Mutating a nanobody against a Microcoleus beta/gamma crystallin-related protein

The target was a beta/gamma crystallin-related protein from an unclassified Microcoleus: MPPASPVTPIPVVAELYSAVNYGGRKLIIFEDVDNLGTYSAYDNLTSSVKVFAGPNYTPGDKIRLYDTFSGSGAYIELEPGEYPDLAKSHTFANKTSSTRFIKA

The starting nanobody, numbered sequentially along its chain, was: EVQLVESGGGLVQPGGSLRLSCTASGMDISDYLTGWYRQAPGNQRELAATISNLGNTYYADSVKGRFTISRDKNTVYLQMNSLKPEDTAVYYCHLLELLGGLRLRQYWGQGTQVTVSS

Predicted structure:
């Protein structure tokens, strides 16, 4: 009858920021998003990102940011880390329309 | 520092409804990812529903269309309709805090029992 261990099925959590250096508005996600426009009009706003290794993280787990809705178009992949300026590091500022969480 | 207190559980017949509440002391939960997990005896704790810092919701397939998550400044709610015996579980409130240095901190309530039985 012992307590079962908590299982939190969250491999990666991302904070998407609307300005560089983690400024502006913040959106926290851990699930695939087909249309960031429905997330308080967050389409084409992401300029910096923090990616956290979640409780269920396995090395190689990552978030993919797409420039088109529904996980299509050009994309970048971000493993856990800090990304203060997507324009400089990935030429991908203000392009993100959808996300996918990728298991390694 | 943050304490989560659940309420609203109980015994209900199949097809019935319950509304769970979880109050976070000392903070505005609208800046955090919050949700409800549930755990039946002998099983692992599983996600039922979450609500993002901007109000967007996610539901497990097993509860979609029957459960509705919502929140106000310091309280998150789970409206459970059309309850089934398989919904019987301890329901836990969950808050995910994202900290500097890419650290995560999880907060769990002590749980509230929901029993769906004739």
């Amino acid at each position: 009858m012992p307590p079962a261990s908590p299982v939190t099925p969250i491999p990666v959590v991302a904070e998407l920021y609307s300005a560089v250096n983690y400024g502006g508005r913040k959106l926290i996600i851990f699930e695939d998003v087909d249309n960031l426009g429905t997330y308080s009009a967050y389409d084409n706003l992401t300029s910096s990102v923090k990616v956290f290794a979640g409780p269920n993280y396995t090395p190689g787990d990552k978030i993919r940011l797409y420039d088109t809705f529904s996980g299509s178009g050009a994309y970048i992949e971000l493993e856990p880390g800090e990304y203060p300026d997507l324009a400089k590091s990935h030429t991908f500022a203000n392009k993100t329309s959808s996300t996918r969480f990728i298991k390694a | 520092e943050v304490q989560l207190v659940e309420s609203g559980g109980g015994l209900v017949q199949p097809g019935g409804s319950l509304r769970l509440s979880c109050t976070a002391s000392g903070m505005d939960i609208s800046d955090y990812l919050t949700g409800w997990y549930r755990q039946a005896p002998g099983n692992q704790r599983e996600l039922a529903a979450t609500i993002s810092n901007l109000g967007n919701t996610y539901y497990a397939d097993s509860v979609k269309g029957r459960f509705t998550i919502s929140r106000d400044k310091n309280t998150v709610y789970l409206q459970m309709n059309s309850l089934k015996p398989e919904d019987t579980a301890v329901y836990y409130c969950h808050l995910l805090e994202l900290l500097g240095g890419l650290r995560l901190r999880q907060y769990w309530g002590q749980g509230t029992q929901v029993t769906v039985s004739s």

All structures here are predictions, and every change in binding was computed from them rather than measured.

1. The starting nanobody was the baseline for Leu104Gln, in CDR3, where the leucine lay against the target's Phe52 and Gly54. Predicted binding was far weaker. The glutamine hydrogen-bonded to the backbone of target Ala53, but the binder shifted, and its Leu96 and Leu102 lost contact with target Val13 and Lys50, respectively. The polar bond was probably poor compensation for hydrophobic packing against an aromatic ring.

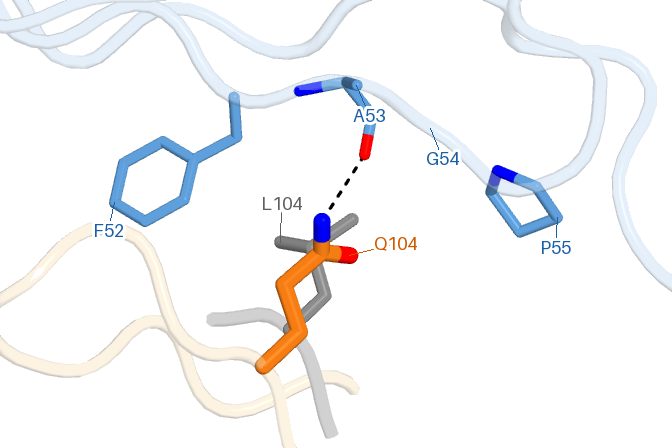
Leu104Gln beside target Phe52, Ala53 and Gly54, with the old side chain gray, the new one orange and target residues blue. Here and below, any dashes link polar atoms that lie close in one sampled model; some don't hold up in repeat predictions, and the text doesn't count them.

2. Leu102Glu replaced a CDR3 leucine that touched the target's Lys50, Phe52, Gly81 and Glu82. The variant ranked far below the baseline. The glutamate lay against target Pro80 and Gly81, bonding to the latter's backbone, while the backbone of binder Gly101 bonded to Glu82. No salt bridge formed with Lys50, and a carboxylate may have been unwelcome between an aromatic ring and another acid.

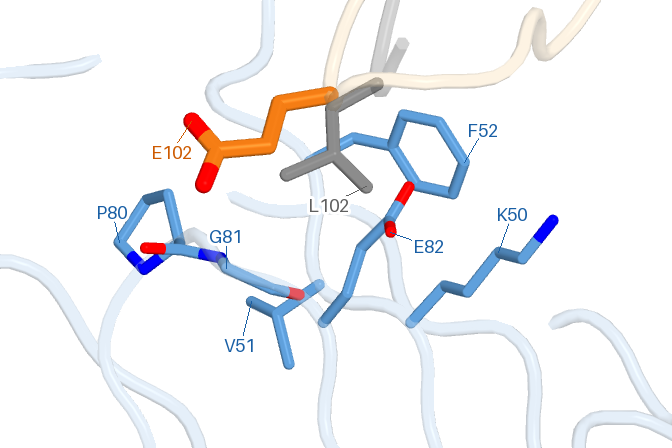
Leu102Glu with target Lys50, Phe52, Pro80, Gly81 and Glu82.

3. Leu98Phe enlarged the CDR3 residue seated on the target's strands at Val13, Glu15, Ile28 and Phe52. The modelled interaction got weaker. The ring kept those partners and binder Tyr37 reached target Pro9, but binder Leu54 and Leu96 came away from target Tyr42 and Val13. The extra bulk may have disturbed the surrounding fit.

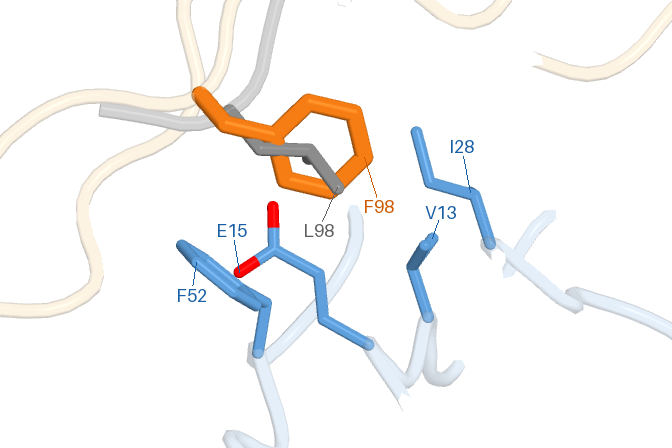
Leu98Phe among target Val13, Glu15, Ile28 and Phe52.

4. Leu102Gly removed the side chain lying across target Lys50, Phe52, Gly81 and Glu82. Predicted binding was essentially unchanged, and the baseline kept its leucine. Glycine only grazed Phe52, and the binder moved, exchanging several CDR2 contacts and bringing its Leu33 onto target Ile10. That rearrangement may have offset the loss. It also suggested that glutamate had cost more in step 2 than the missing leucine alone would explain.

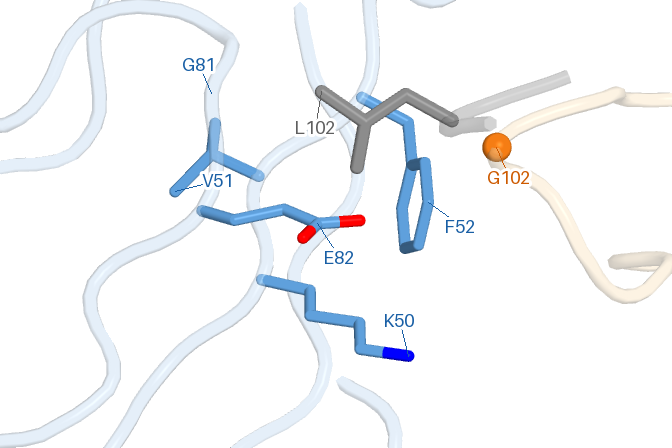
Leu102Gly near target Lys50, Phe52, Gly81 and Glu82.

5. Leu54Phe, at a CDR2 position touching target Leu27 and Tyr42, was paired with Leu102Glu, at the site beside target Phe52 and Glu82. The pair was far inferior by the score. Phe54 met target Leu27 and Tyr39, while Glu102 again lay against Pro80 and Gly81. Given step 2, the glutamate could account for the drop, leaving the phenylalanine's effect unresolved.

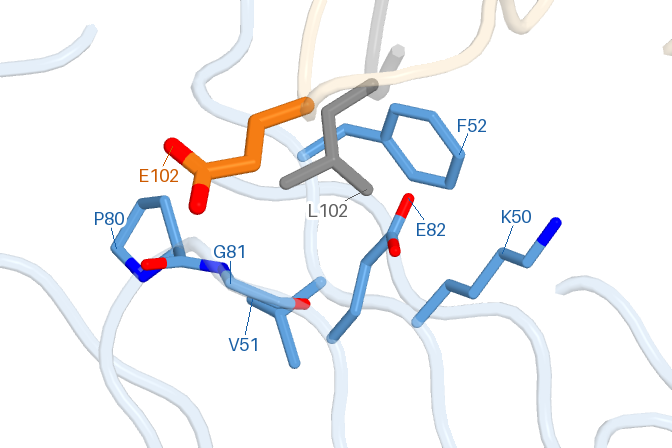
Leu102Glu alongside target Phe52, Pro80, Gly81 and Glu82.

6. Asn56Val changed a CDR2 residue whose only partner was target Tyr39. The mutation was predicted to improve binding and entered the baseline. Valine kept Tyr39 and added target Leu27 and Ile29, while binder Ser52 gained packing and a backbone hydrogen bond at target Ile28. A compact nonpolar side chain probably suited this hydrophobic stretch better than an amide did.

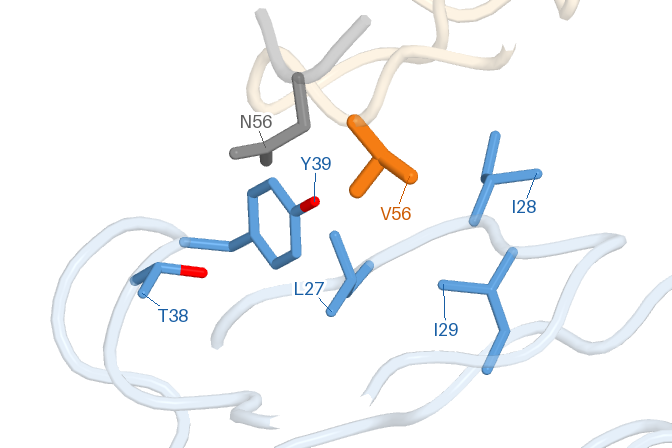
Asn56Val with target Leu27, Ile29 and Tyr39.

7. Tyr58Glu in CDR2 came with Gln106Tyr in CDR3. Tyr58 had rested on target Phe30 and Glu31, and Gln106 had hydrogen-bonded to target Thr8 and touched Pro55. The variant ranked lower than the new baseline. Glu58 kept both neighbours but put negative charge near Glu31, and Tyr106 kept Pro55 without the Thr8 bond. Repulsion, the lost bond or both could have been responsible.

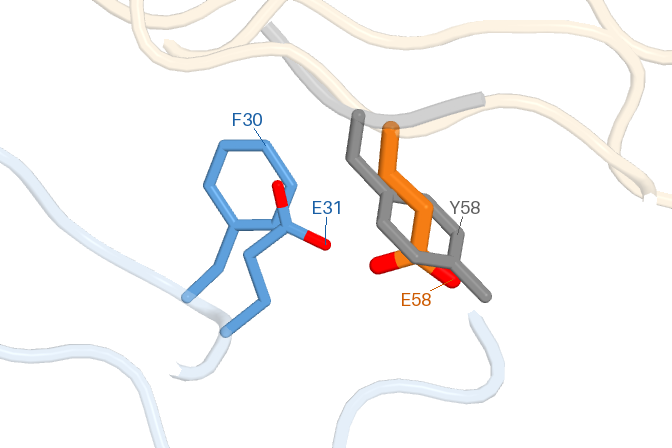
Tyr58Glu beside target Phe30 and Glu31.

8. This step combined Ser52Thr with Tyr58Glu. The serine had touched target Ile28 and bonded to its backbone, and the tyrosine had contacted Phe30 and Glu31. Predicted binding was weaker. Thr52 still touched Ile28 but lost the bond, while Glu58 bonded to target Tyr39 and again sat close to Glu31. That recurrence pointed to charge repulsion, although neither step isolated it.

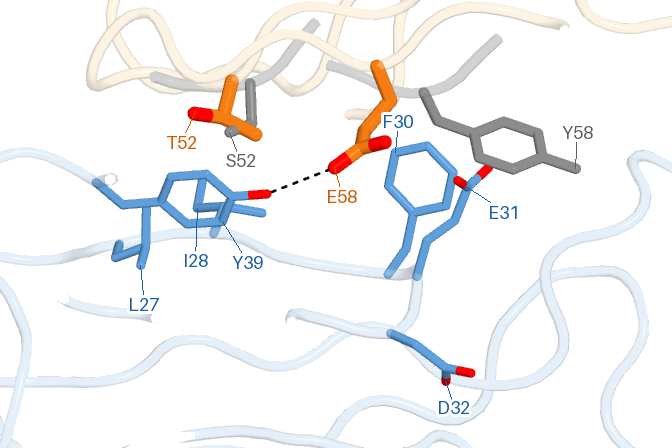
Tyr58Glu and Ser52Thr with target Ile28, Phe30, Glu31 and Tyr39.

9. Ser52Thr, Asn53Pro and Val56Ser were made together in CDR2. Ser52 had bonded to the target backbone at Ile28, and Asn53 at Lys26 and Ile28, while Val56 had touched Leu27, Ile29 and Tyr39. The modelled interaction got stronger, and all three mutations were carried forward. The binder settled into a different pose, with Thr52 touching target Phe30 and bonding to Glu31, Pro53 lying on Ile28 and Phe30, and Ser56 meeting Glu31. In CDR1, binder Asp31 gained a salt bridge to target Lys26, and Leu33 reached target Ile10. Proline restricts the backbone and may have favored this arrangement, but the credit could not be divided among the three.

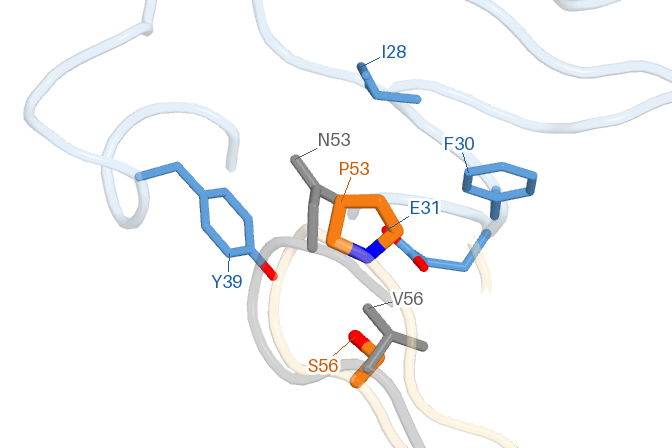
Val56Ser and Asn53Pro near target Ile28, Phe30, Glu31 and Tyr39, with the old binder laid onto the new pose.

10. Leu33Gly and Leu102Lys replaced a CDR1 leucine on target Ile10 and Phe30 and the CDR3 leucine on Lys50, Phe52, Gly81 and Glu82. The pair was predicted to impair binding severely. No reliable pose emerged, so new contacts could not be read. Lost hydrophobic packing in CDR1 and a positive charge near target Lys50 were both plausible causes.

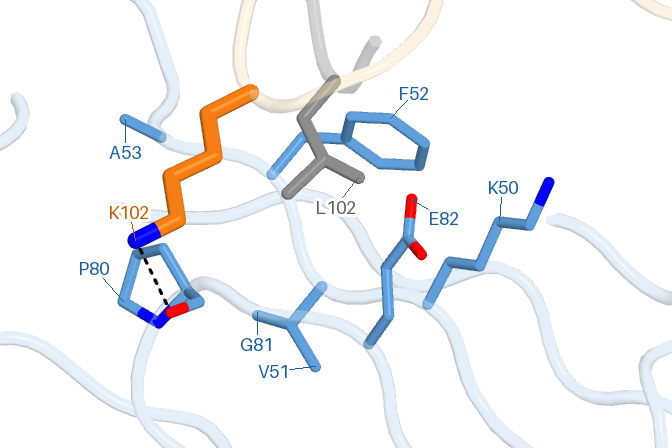
Leu102Lys with target Lys50, Phe52, Gly81 and Glu82.

11. Pro53Trp and Ser56Tyr put aromatic rings where proline had touched target Ile28 and Phe30 and serine had touched Glu31. The design ranked far lower. Trp53 kept only Ile28, and Tyr56 leaned on target Tyr39 and hydrogen-bonded to Ser40. The binder shifted, losing its salt bridge to target Lys26 and its contact with Ile10, which the new bonds apparently could not make up for.

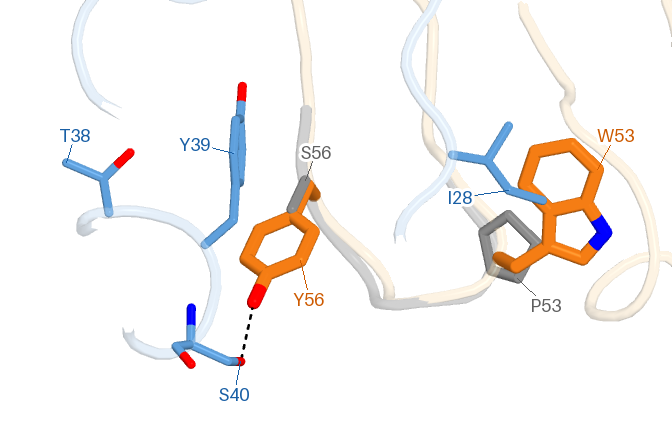
Ser56Tyr and Pro53Trp near target Ile28, Tyr39 and Ser40, with the old binder laid onto the new pose.

12. Asp31Gly was combined with Arg103Val. The aspartate had paired with target Lys26 and touched Ile28, whereas the CDR3 arginine only brushed Phe52. Predicted binding was much weaker, and the binder could not be placed with confidence. Loss of the salt bridge was the natural suspect, though the arginine may have mattered in ways its contacts did not show.

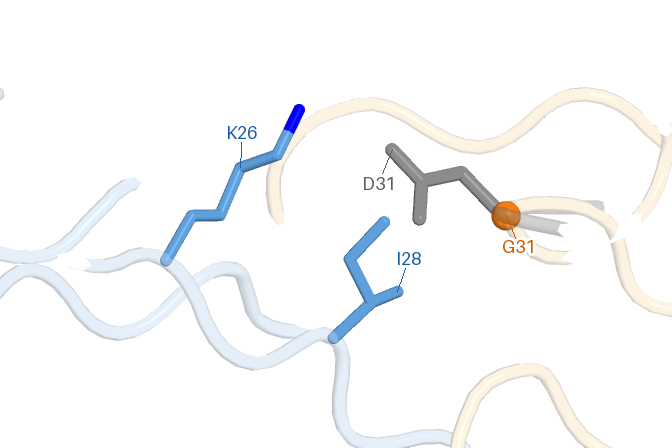
Asp31Gly beside target Lys26 and Ile28, with the variant laid onto the earlier design's pose.

13. Leu54Ala, Leu99Tyr and Gln106Ile came together. Leu54 now lay against target Ile29, Glu31 and Tyr39, while Leu99 and Gln106 made only glancing contact with target Phe52 and Pro55. The variant was far inferior by the score and gave no dependable complex. Shortening Leu54 probably removed useful packing, but the two CDR3 mutations could also have contributed.

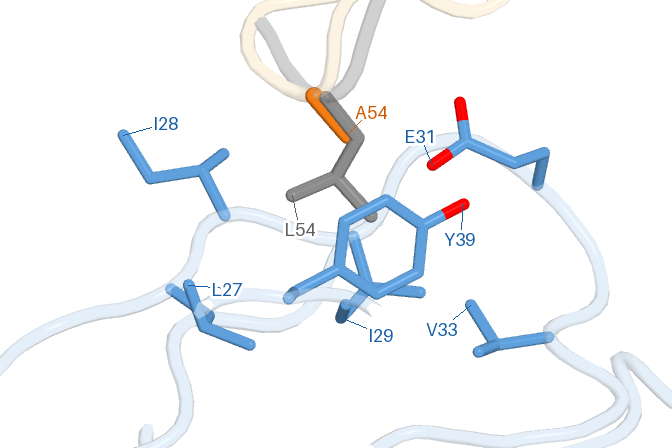
Leu54Ala near target Ile29, Glu31 and Tyr39, with the variant laid onto the earlier design's pose.

14. Pro53Ser, Gly55Asp and Ser56Ile altered CDR2, where the proline touched target Ile28 and Phe30, the serine touched Glu31, and the glycine had no consistent partner. The modelled interaction got much weaker. Ser53 kept only Ile28, Asp55 found no regular partner, and Ile56 reached target Leu27 and Tyr39, much as valine once had. The pose shifted and binder Thr52 lost its bond to target Glu31. The worth of a hydrophobic residue at position 56 seemed to depend on the rest of the loop.

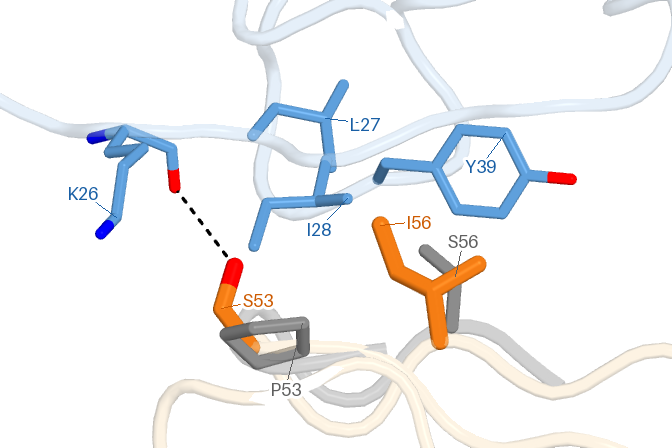
Ser56Ile and Pro53Ser near target Leu27, Ile28 and Tyr39, with the old binder laid onto the new pose.

15. Asp31Ser and Leu98Tyr changed the partner of target Lys26 and the leucine nestled among target Val13, Glu15, Ile28, Phe30 and Phe52. The pair ranked far lower, with no trustworthy pose to inspect. Serine could not supply a salt bridge, and tyrosine may have crowded a site where phenylalanine had already fared worse than leucine.

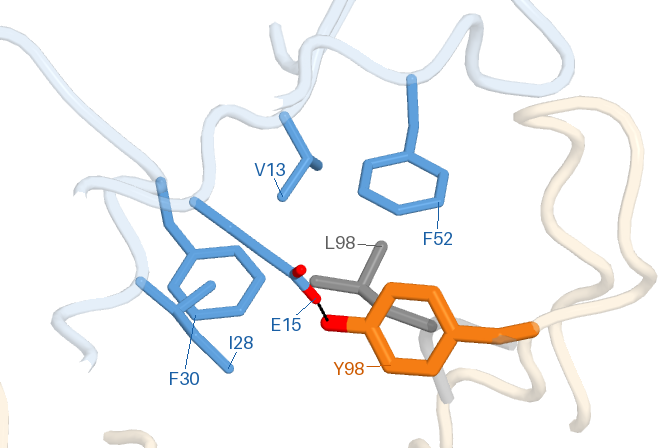
Leu98Tyr among target Val13, Glu15, Ile28, Phe30 and Phe52.

16. Pro53Met and Leu54Phe replaced the proline on target Ile28 and Phe30 and the leucine on Ile29, Glu31 and Tyr39. They were predicted to impair binding greatly. Met53 touched only Ile28, Phe54 lay on target Lys26 and Leu27, and binder Asp31 lost its salt bridge. As in steps 11 and 14, proline's replacement missed Phe30, suggesting a particular fit for proline, though it was never changed alone.

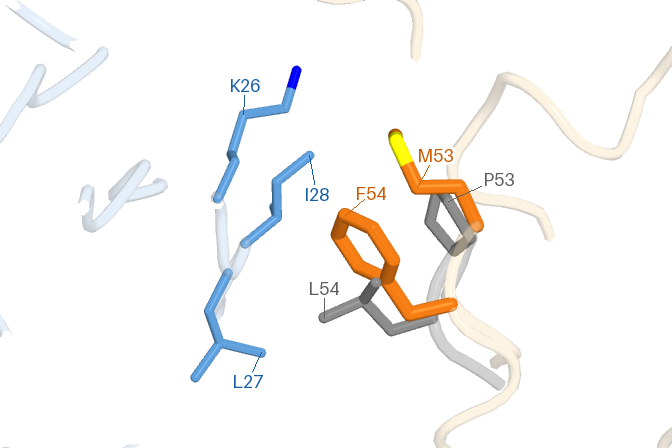
Leu54Phe and Pro53Met near target Lys26, Leu27 and Ile28, with the old binder laid onto the new pose.

17. Asp31Tyr, Thr52Tyr and Leu102Ile affected all three CDRs. The aspartate had paired with target Lys26, the threonine had bonded to Glu31, and the leucine had lain on Phe52 and its neighbours. Predicted binding was far weaker, and the binder's placement was uncertain. Two bulky rings in place of short polar side chains could have disrupted the interface, but the contacts could not settle this.

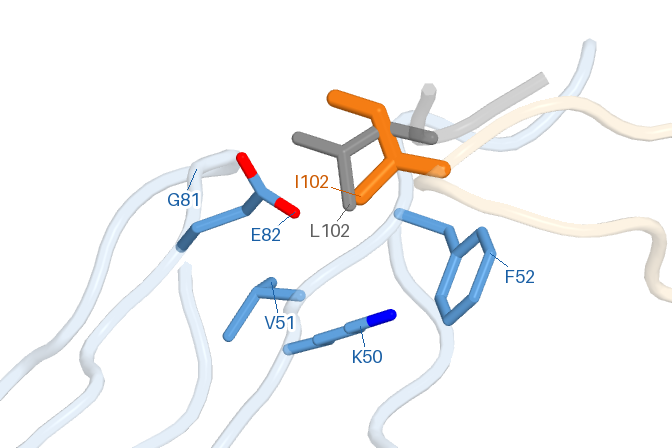
Leu102Ile with target Lys50, Phe52, Gly81 and Glu82.

18. Tyr58Glu was tried alone, in a baseline where the tyrosine no longer had a lasting target contact. The variant ranked about level and was not retained. Glutamate found no partner either. The pose adopted in step 9 had apparently taken this position away from target Glu31, making a negative charge tolerable.

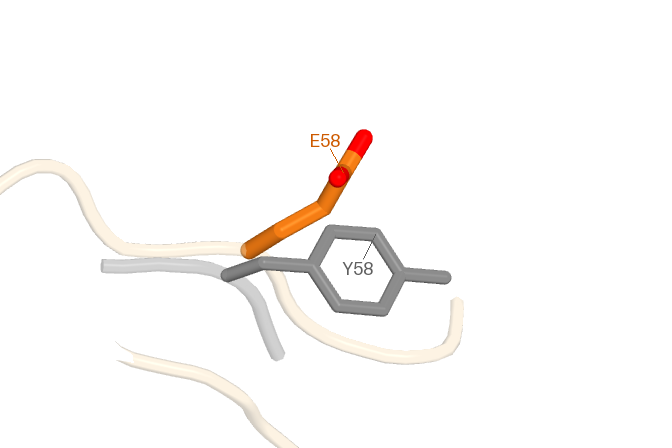
Tyr58Glu, with no target residue close enough to be drawn.

19. Tyr58Glu was then paired with Gln106Glu. The tyrosine was out of regular contact, and the glutamine only skimmed target Pro55. This design was superior by the score and became the baseline. Glu58 remained unengaged, while Glu106 and binder His94 both gained hydrogen bonds to target Thr8. Since Tyr58Glu alone had been neutral, the gain most likely came from Glu106, whose carboxylate is a good acceptor for a hydrogen bond.

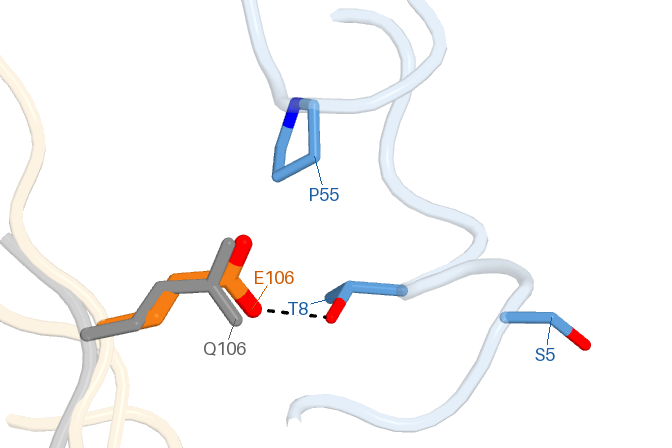
Gln106Glu with target Ser5, Thr8 and Pro55.

The best design overall carried Ser52Thr, Asn53Pro, Asn56Ser, Tyr58Glu and Gln106Glu, ranked far above the start and had a confidently predicted interface: EVQLVESGGGLVQPGGSLRLSCTASGMDISDYLTGWYRQAPGNQRELAATITPLGSTEYADSVKGRFTISRDKNTVYLQMNSLKPEDTAVYYCHLLELLGGLRLREYWGQGTQVTVSS

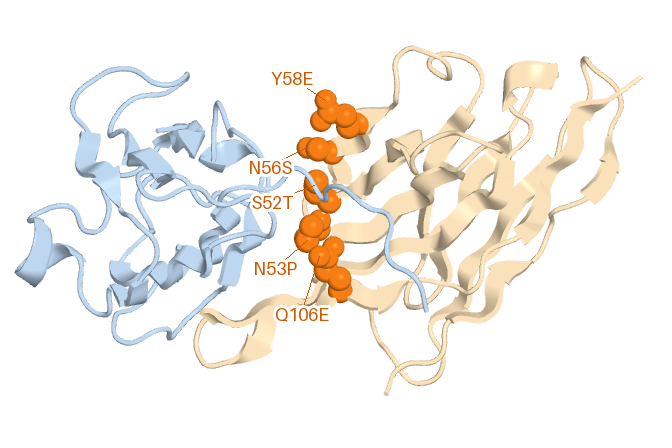
The whole final complex, with the target pale blue, the binder pale orange and side chains that differ from the start as orange spheres.

The predictions favored a binder that covered the target's hydrophobic surface around Ile28, Phe30 and Phe52 with aliphatic side chains. In CDR3 that meant Leu98 and Leu104, supported by Leu96 and Leu102, although glycine was tolerated at 102 in the starting design. Binder Leu33 covered target Ile10 and Phe30. In CDR2, Thr52, Pro53 and Ser56 were favored as a set, with Leu54 reaching target Ile29 and Tyr39. Around this packing, the preferred polar pairs were binder Asp31 with target Lys26, binder Thr52 with target Glu31, and binder Glu106 and His94 with target Thr8.

The clearest things to avoid, by these predictions, were glutamine at binder position 104, glutamate at 102 and an aromatic ring at 98. Combined mutations also argued, less directly, against replacing Asp31 or Pro53, trimming Leu33 or Leu54, crowding CDR2 with large rings, or holding an acid close to target Glu31. That last concern depended on the pose, so a side chain's predicted value needed reassessing whenever the binder moved.